# Mutations in an antibody Fv directed at acyl carrier protein

The binder, an antibody Fv, covered a surface of acyl carrier protein (Bacteroidota/Chlorobiota group) formed by helices and adjoining loops, where hydrophobic side chains lay among acidic ones. All structures and binding effects described here were inferred by computation, not observed.

Target: MSTIINRDSLLELLSTRLQLLEIEKGDVDTEQSLFEQGILDSLSFLEFAVEIEGKYDIELDFSELEPTEFNSIEKLSKIIENAN

Starting design: VH: DVQLQESGPSLVKPSQTLSLTCSVTGDSLTNTQWSWIRKFPGNRLEYMGFVFTERFRVYNPSLKSRISITRDTSKNQYYLDLNSVTTEDTATYYCANGVRGYWGQGTLVTVSA VL: DIVLTQSPATLSVTPGNSVSLSCRASQSVFNVLHWYQQKSHESPRLLIKYTSTLESGIPSRFSGSGSGTDFTLSINSVETEDFGMYFCQQGFYLPNTFGGGTKLEIK

Structure prediction before any mutation:
């Protein structure tokens, strides 16, 4: 339930980057790697993580996660829900 | 202008911890890739990792739990700690933010008994 | 890890001639590929960022091109100050990685 709401919010946070890449929000595969889709790189992912922390007033910690555990909109939504 | 300056020992014994400091002048330690990069004999470069924020620190998996990169924004410094060094860690160590064109002068660290 | 293969390993050139240096990635790094120059006893110097963006203060005889897995650094009319090592670096995936370098030397 809350995962769906966070998914739309995450896509909105990406909106400026998606515009620069000429990608529609509806064309983002929310289950695939944002890196493999060419949406984020190592620097822009960390910038995005800081934006997420500010928007949801949370602290994210990826230190004990493999990249495949946080590299998609769906996976990030679940991490945000659990961090509340 | 922005300047990065490495400081620390030039000689470290095997099994000890290599600790280096990067002092930054001319800019603040903002949230970006404040990195450590080393150059081995034979001109091979290795990106060791970076500190982005106190919470976001990224390390090369080849260095695993041996490496720690931290920052102190009040001193405008960031640090490298590399544990359990061997002679294979002999290299010139640079602090850098490569995409912003910031590189220290480099410091040669020799690991020798 | 993304492997960057630079070729040739050594390139000998007479000043005034033009050269191209190759960097090939083991998988796509999109446009997040940077070029550095390192002269003897100096720190690396950023030349080109994001494939083709010339860093401020770098002479216009340097240019970058490519995308995905194949990238080229071009030097039009090589000058004596251009001799040294050239490294590519990808910033798309973690860990960031460097190529093995190309040594540009006087013929």
């Amino acid at each position: 339930m809350s995962t769906i709401i966070n998914r739309d919010s995450l896509l909105e946070l990406l909106s400026t980057r998606l515009q620069l890449l000429e990608i529609e929000k509806g064309d983002v595969d929310t289950e695939q790697s944002l890196f493999e889709q060419g949406i984020l790189d190592s620097l822009s992912f960390l910038e995005f993580a800081v934006e997420i922390e500010g928007k949801y007033d949370i602290e994210l910690d990826f230190s004990e996660l493999e990249p495949t555990e946080f590299n998609s909109i769906e996976k990030l939504s679940k991490i945000i829900e659990n961090a509340n | 202008d922005v300047q990065l300056q490495e400081s620390g020992p030039s000689l470290v014994k095997p099994s000890q911890t290599l600790s280096l400091t990067c002092s930054v002048t001319g800019d603040s330690l903002t949230n970006t890739q404040w990195s450590w990069i080393r150059k081995f004999p034979g001109n091979r470069l290795e990106y060791m990792g970076f500190v982005f924020t106190e919470r976001f620190r990224v390390y090369n998996p080849s260095l695993k739990s041996r490496i720690s990169i931290t920052r102190d924004t009040s001193k405008n410094q960031y640090y490298l700690d590399l544990n359990s060094v061997t002679t294979e860690d002999t290299a010139t160590y640079y602090c850098a933010n490569g995409v912003r064109g910031y590189w220290g002068q480099g410091t040669l660290v020799t690991v020798s008994a | 890890d993304i492997v960057l293969t630079q070729s040739p390993a050594t390139l000998s050139v007479t000043p005034g001639n033009s050269v191209s240096l190759s960097c090939r990635a083991s998988q796509s790094v999109f446009n997040v590929l940077h070029w550095y120059q390192q002269k003897s006893h100096e720190s690396p110097r950023l030349l080109i960022k994001y494939t083709s963006t010339l860093e401020s203060g770098i002479p216009s005889r340097f240019s970058g091109s490519g995308s995905g897995t194949d990238f080229t650094l071009s030097i039009n009319s090589v000058e004596t100050e251009d001799f040294g090592m050239y490294f590519c670096q990808q910033g798309f995936y973690l860990p960031n990685t460097f190529g093995g370098g190309t040594k540009l030397e006087i013929k």

Binder residues are labelled VH or VL and numbered sequentially along each chain; unlabelled residues belong to the target. Each variant was made from, and compared with, the best design so far.

## VH Phe52→Leu and Arg55→Trp

In CDR-H2, VH Phe52 lay against Leu43, Leu46 and Glu47, while VH Arg55 formed salt bridges with Glu53 and Glu59. The variant's predicted affinity decreased sharply. No reliable complex emerged, perhaps because an aromatic contact and a complementary charge were removed together.

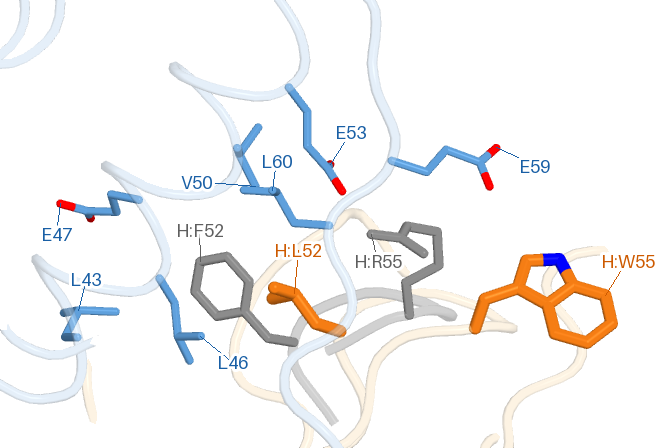
VH Phe52→Leu and Arg55→Trp, overlaid on the earlier pose near Leu46, Glu53 and Glu59, with old side chains gray, new ones orange and target residues blue. Dashes in these pictures mark polar contacts in a single prediction; some don't hold up in repeat predictions, and the text doesn't count them.

## VL Phe30→Tyr and Phe92→Pro

VL Phe30, in CDR-L1, touched Gly38. VL Phe92, in CDR-L3, contacted Phe35, Gly38, Leu40 and Asp41 and shared a backbone hydrogen bond with Ser42. Modelled with the target, the variant seemed a far weaker binder. Its placement was uncertain; proline, which constrains the backbone and lacks an amide hydrogen, may have disturbed the loop beside Ser42.

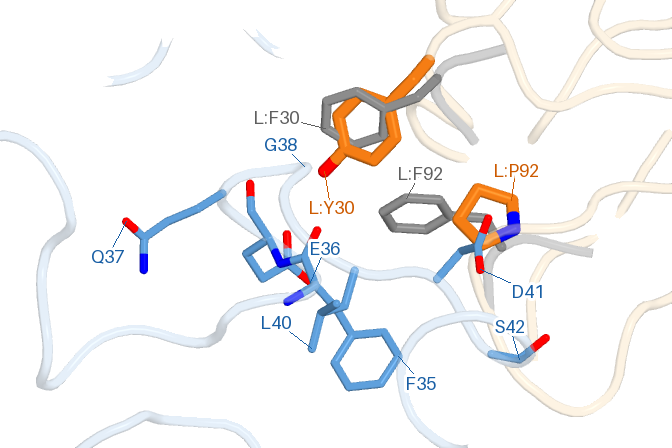
VL Phe30→Tyr and Phe92→Pro, overlaid on the earlier pose near Phe35, Gly38 and Ser42.

## VH Phe56→Arg and VL Val32→Phe

VH Phe56 sat among Leu46, Ala49, Val50, Glu53, Leu60 and Phe62, and VL Val32 touched Asp41. By prediction, the variant probably bound much less strongly. It had no dependable pose, though a charge in that largely hydrophobic patch, or crowding at Asp41, could have been responsible.

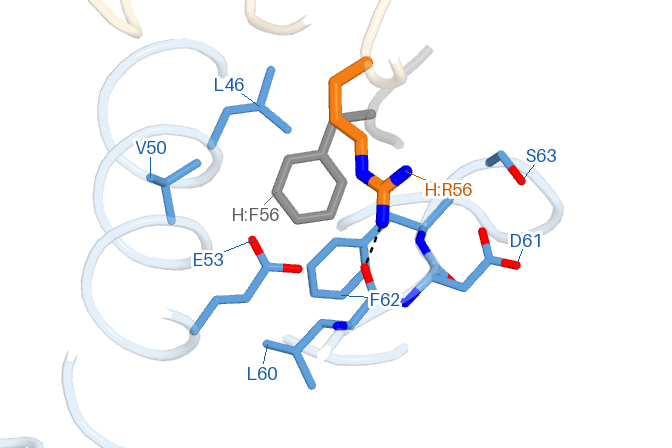
VH Phe56→Arg near Leu46, Val50 and Phe62.

## VH Arg55→Ser and Phe56→Leu

These mutations replaced the arginine paired with Glu53 and Glu59 and the neighbouring ring in the hydrophobic patch. When both were introduced, the computed verdict was severe impairment. The complex could not be modelled confidently. Leucine preserved hydrophobicity, so the lost salt bridges were a plausible but unisolated cause.

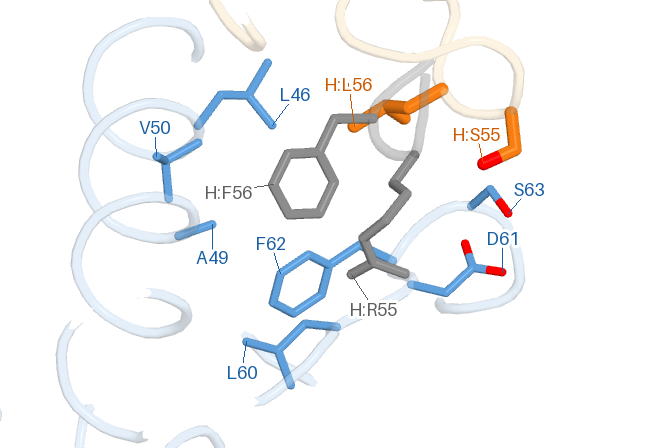
VH Arg55→Ser and Phe56→Leu near Val50, Leu60 and Phe62.

## VL Phe30→His and Phe92→Asn

Both original phenylalanines rested on the target loop around Gly38. The variant behaved in the model as a greatly improved binder and became the best design so far. VL His30 hydrogen-bonded to the backbone of Phe35, Glu36 and Gly38, and VL Asn92 to that of Phe35. The backbone bond from VL position 92 to Ser42 persisted, and VL Gly91 added another. Polar side chains apparently satisfied backbone groups that phenylalanine could only cover.

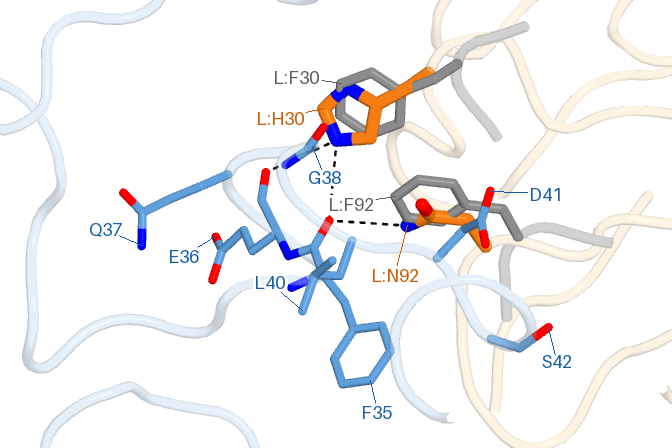
VL Phe30→His and Phe92→Asn near Phe35, Glu36, Gly38 and Ser42.

## VH Phe52→Tyr and Phe56→Ile

VH Phe52 now touched Leu43, Leu46, Glu47 and Val50, while VH Phe56 occupied the adjacent hydrophobic patch. Predicted affinity increased, and both mutations were carried forward. The new residues touched fewer partners: VH Tyr52 kept Leu46 and Val50, and VH Ile56 kept Ala49, Val50, Glu53 and Phe62. VH Arg55 lost its salt bridge to Glu59, but VH Arg57 gained one to Asp61 and a backbone bond to Ser63. The benefit may therefore have come from a resettling of CDR-H2.

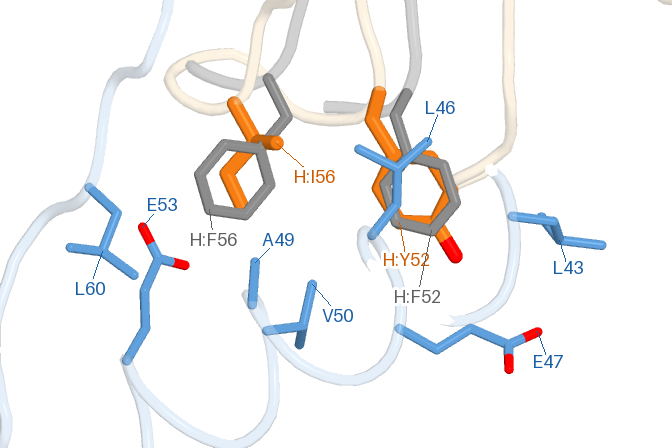
VH Phe52→Tyr and Phe56→Ile near Leu46, Ala49, Val50 and Glu53.

## VH Val58→Leu and VL Tyr93→Trp

VH Val58 only grazed Leu46, Phe62 and Phe70, and VL Tyr93 lay against Phe35 and Glu36. In the modelled complex, the variant seemed about equal as a binder, and it was not retained. VH Leu58 reached Phe45, Leu46, Phe62 and Phe70, while VL Trp93 kept the same partners. The contacts did not explain why fuller packing brought no gain.

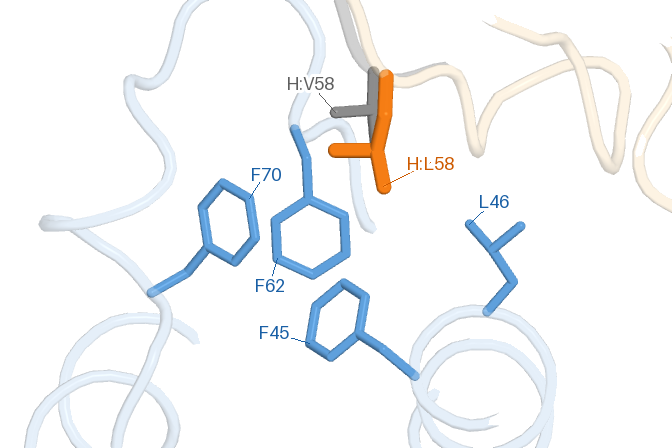
VH Val58→Leu near Phe45, Leu46, Phe62 and Phe70.

## VH Ile56→His and VL Val32→Arg

VH Ile56 contacted Ala49, Val50, Glu53 and Phe62, and VL Val32 contacted Asp41. The variant was expected to bind far less strongly. VH His56 hydrogen-bonded to Glu53 and VL Arg32 formed a salt bridge with Asp41, but packing against Ala49 and Val50 disappeared, as did the bonds from VH Arg57 to Asp61 and Ser63. The new polar contacts seemingly could not repay those losses.

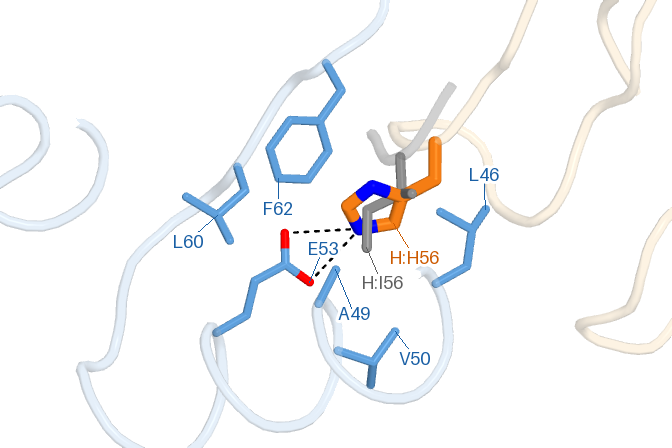
VH Ile56→His near Ala49, Val50, Glu53 and Phe62.

## VH Tyr52→Phe and VL Asn92→Ile

VH Tyr52 rested on Leu46 and Val50, and VL Asn92 bonded to the Phe35 backbone. With both mutations, the computed verdict was marked impairment. VH Phe52 kept those partners and added Glu47, though VH Ile56 lost Ala49 and Val50. VL Ile92 touched Phe35 and Asp41 but could not supply the side-chain hydrogen bond. Either loss may have contributed.

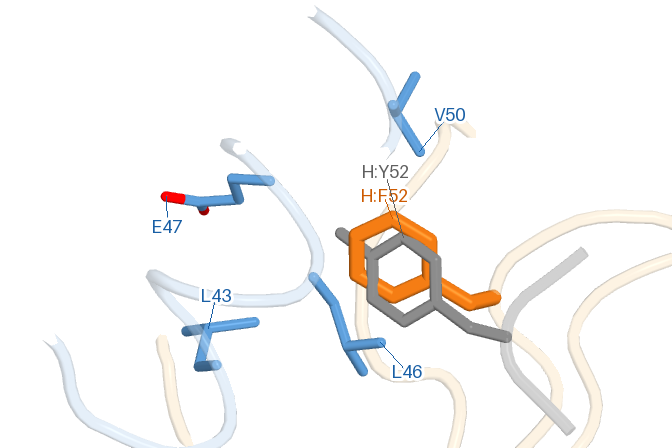
VH Tyr52→Phe near Leu46, Glu47 and Val50.

## VH Gln33→Val and VL Asn92→Phe

VH Gln33, in CDR-H1, touched Leu46, while VL Asn92 linked to Phe35 and Ser42. The variant behaved computationally as a badly compromised binder, with no trustworthy pose. Restoring phenylalanine removed a hydrogen-bonding side chain, but the starting design had accommodated that residue, so shortening VH Gln33 may also have mattered.

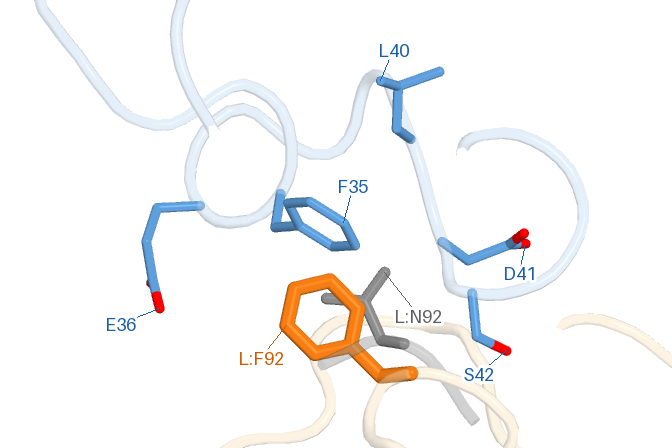
VL Asn92→Phe near Phe35, Asp41 and Ser42.

## VH Arg57→Gly and VL Val32→Arg

VH Arg57 paired with Asp61 and bonded through its backbone to Ser63; VL Val32 touched Asp41. Predicted affinity decreased. VL Arg32 again formed a salt bridge with Asp41, but VH Gly57 merely brushed Phe62 and Ser63, and VH Ile56 lost Phe62. Flexible glycine probably loosened CDR-H2, although a cost from VL Arg32 could not be excluded.

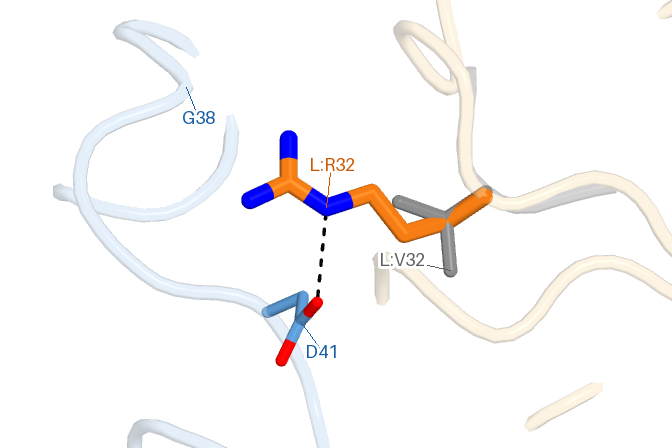
VL Val32→Arg near Gly38 and Asp41.

## VL Asn92→Asp and Leu94→Asn

VL Asn92 bonded to the Phe35 backbone, and VL Leu94 nestled among Phe35, Ser42, Phe45, Pro67 and Phe70. Modelled with the target, the variant appeared a much weaker binder, and its position was unresolved. Aspartate would lose a hydrogen-bond donor and bring negative charge near Asp41, while asparagine would suit the aromatic pocket poorly.

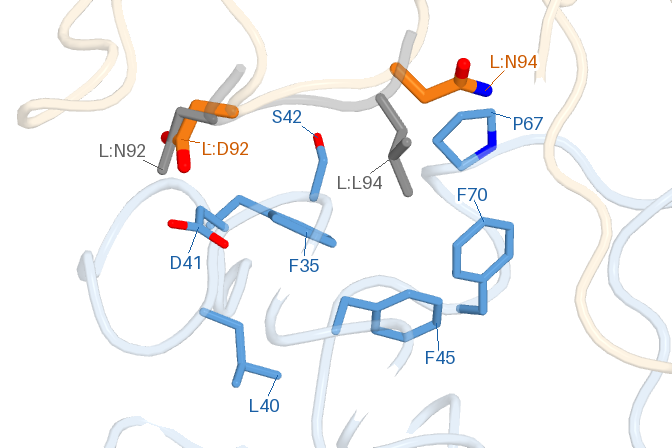
VL Asn92→Asp and Leu94→Asn, overlaid on the earlier pose near Phe35, Asp41, Phe45 and Phe70.

## VH Phe50→Tyr and Tyr52→Leu

Both original VH rings pressed on Leu46, and VH Tyr52 also on Val50. According to the calculation, the variant probably bound far less strongly. As with the earlier leucine at VH position 52, no convincing complex resulted. This suggested a need for an aromatic ring there, although leucine was never tested alone.

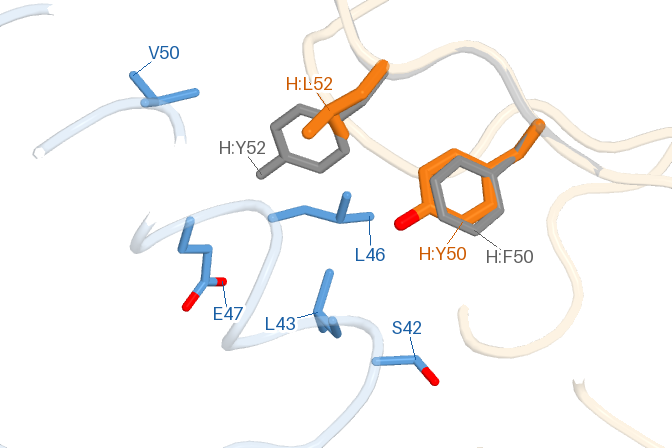
VH Phe50→Tyr and Tyr52→Leu, overlaid on the earlier pose near Leu43, Leu46 and Val50.

## VH Val58→Phe and VL Leu94→Phe

VH Val58 made only glancing contact with Leu46, Phe62 and Phe70, beside the pocket holding VL Leu94. When both were replaced, the computed verdict was improvement, and the variant became the best design so far. VH Phe58 met Pro67 and Phe70, VL Phe94 added Leu46 to the leucine's partners, and VH Arg57 gained a backbone bond to Phe62. Together, the rings probably filled this hydrophobic region more completely.

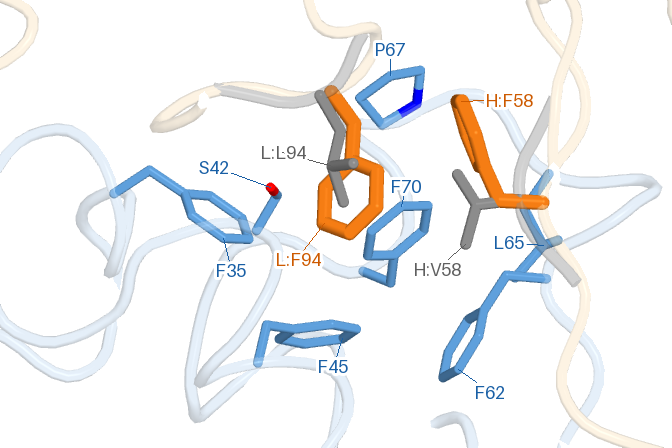
VH Val58→Phe and VL Leu94→Phe near Phe35, Phe45, Pro67 and Phe70.

## VH Arg57→Thr and VL Phe94→Trp

VH Arg57 held Asp61 and the backbone of Phe62 and Ser63, while VL Phe94 occupied the aromatic pocket. The variant behaved in the model as a severely compromised binder and could not be placed reliably. Threonine could not preserve the salt bridge, and tryptophan may have overfilled the pocket.

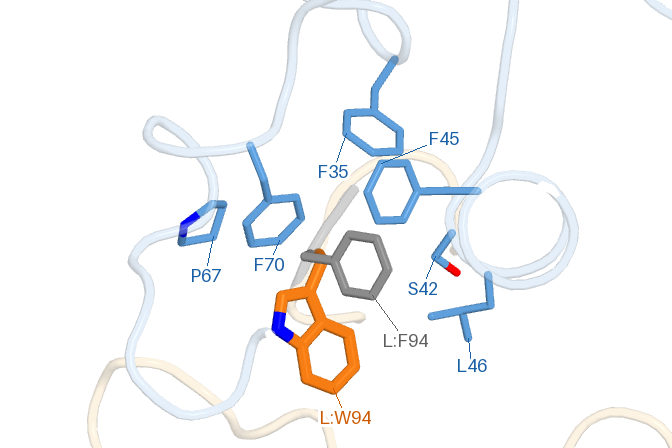
VH Arg57→Thr's partner mutation, VL Phe94→Trp, overlaid on the earlier pose near Phe35, Phe45 and Phe70.

## The resulting design and the target's preferences

The best design overall carried VH Phe52→Tyr, Phe56→Ile and Val58→Phe with VL Phe30→His, Phe92→Asn and Leu94→Phe. It was predicted to bind far better than the starting design, through a confidently modelled interface.

Final design: VH: DVQLQESGPSLVKPSQTLSLTCSVTGDSLTNTQWSWIRKFPGNRLEYMGFVYTERIRFYNPSLKSRISITRDTSKNQYYLDLNSVTTEDTATYYCANGVRGYWGQGTLVTVSA VL: DIVLTQSPATLSVTPGNSVSLSCRASQSVHNVLHWYQQKSHESPRLLIKYTSTLESGIPSRFSGSGSGTDFTLSINSVETEDFGMYFCQQGNYFPNTFGGGTKLEIK

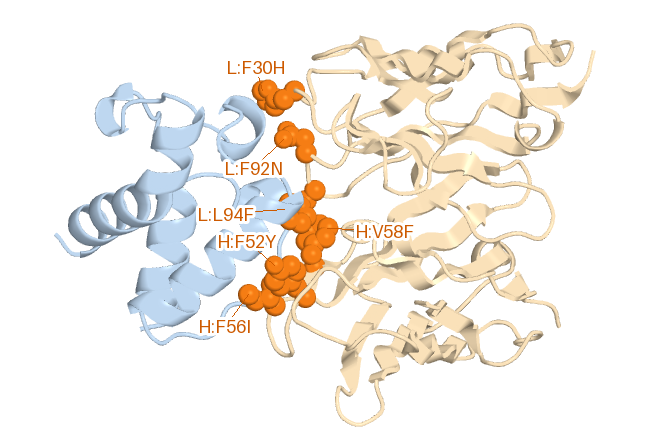
The final complex, with the target pale blue, the binder pale orange and side chains that differ from the start as orange spheres.

Because mutations came in pairs, the preference at any single position remained an inference. The predictions favored neutral hydrogen-bonding residues, VL His30 and Asn92, against the target backbone around Phe35, with CDR-L3 backbone bonds to Ser42. They favored aromatic rings at VH positions 50 and 52 over Leu46, hydrophobic VH Ile56 against Ala49, Val50 and Phe62, and phenylalanines at VH position 58 and VL position 94 around Pro67 and Phe70. Arginines at VH positions 55 and 57 complemented Glu53 and Asp61.

The predictions disfavored variants that removed either arginine, put leucine at VH position 52, or put polar residues at VH position 56. The same held for those that replaced VL Asn92, enlarged VL Val32, or placed asparagine or tryptophan at VL position 94. Despite the target's acidity, a new salt bridge did not ensure stronger predicted binding.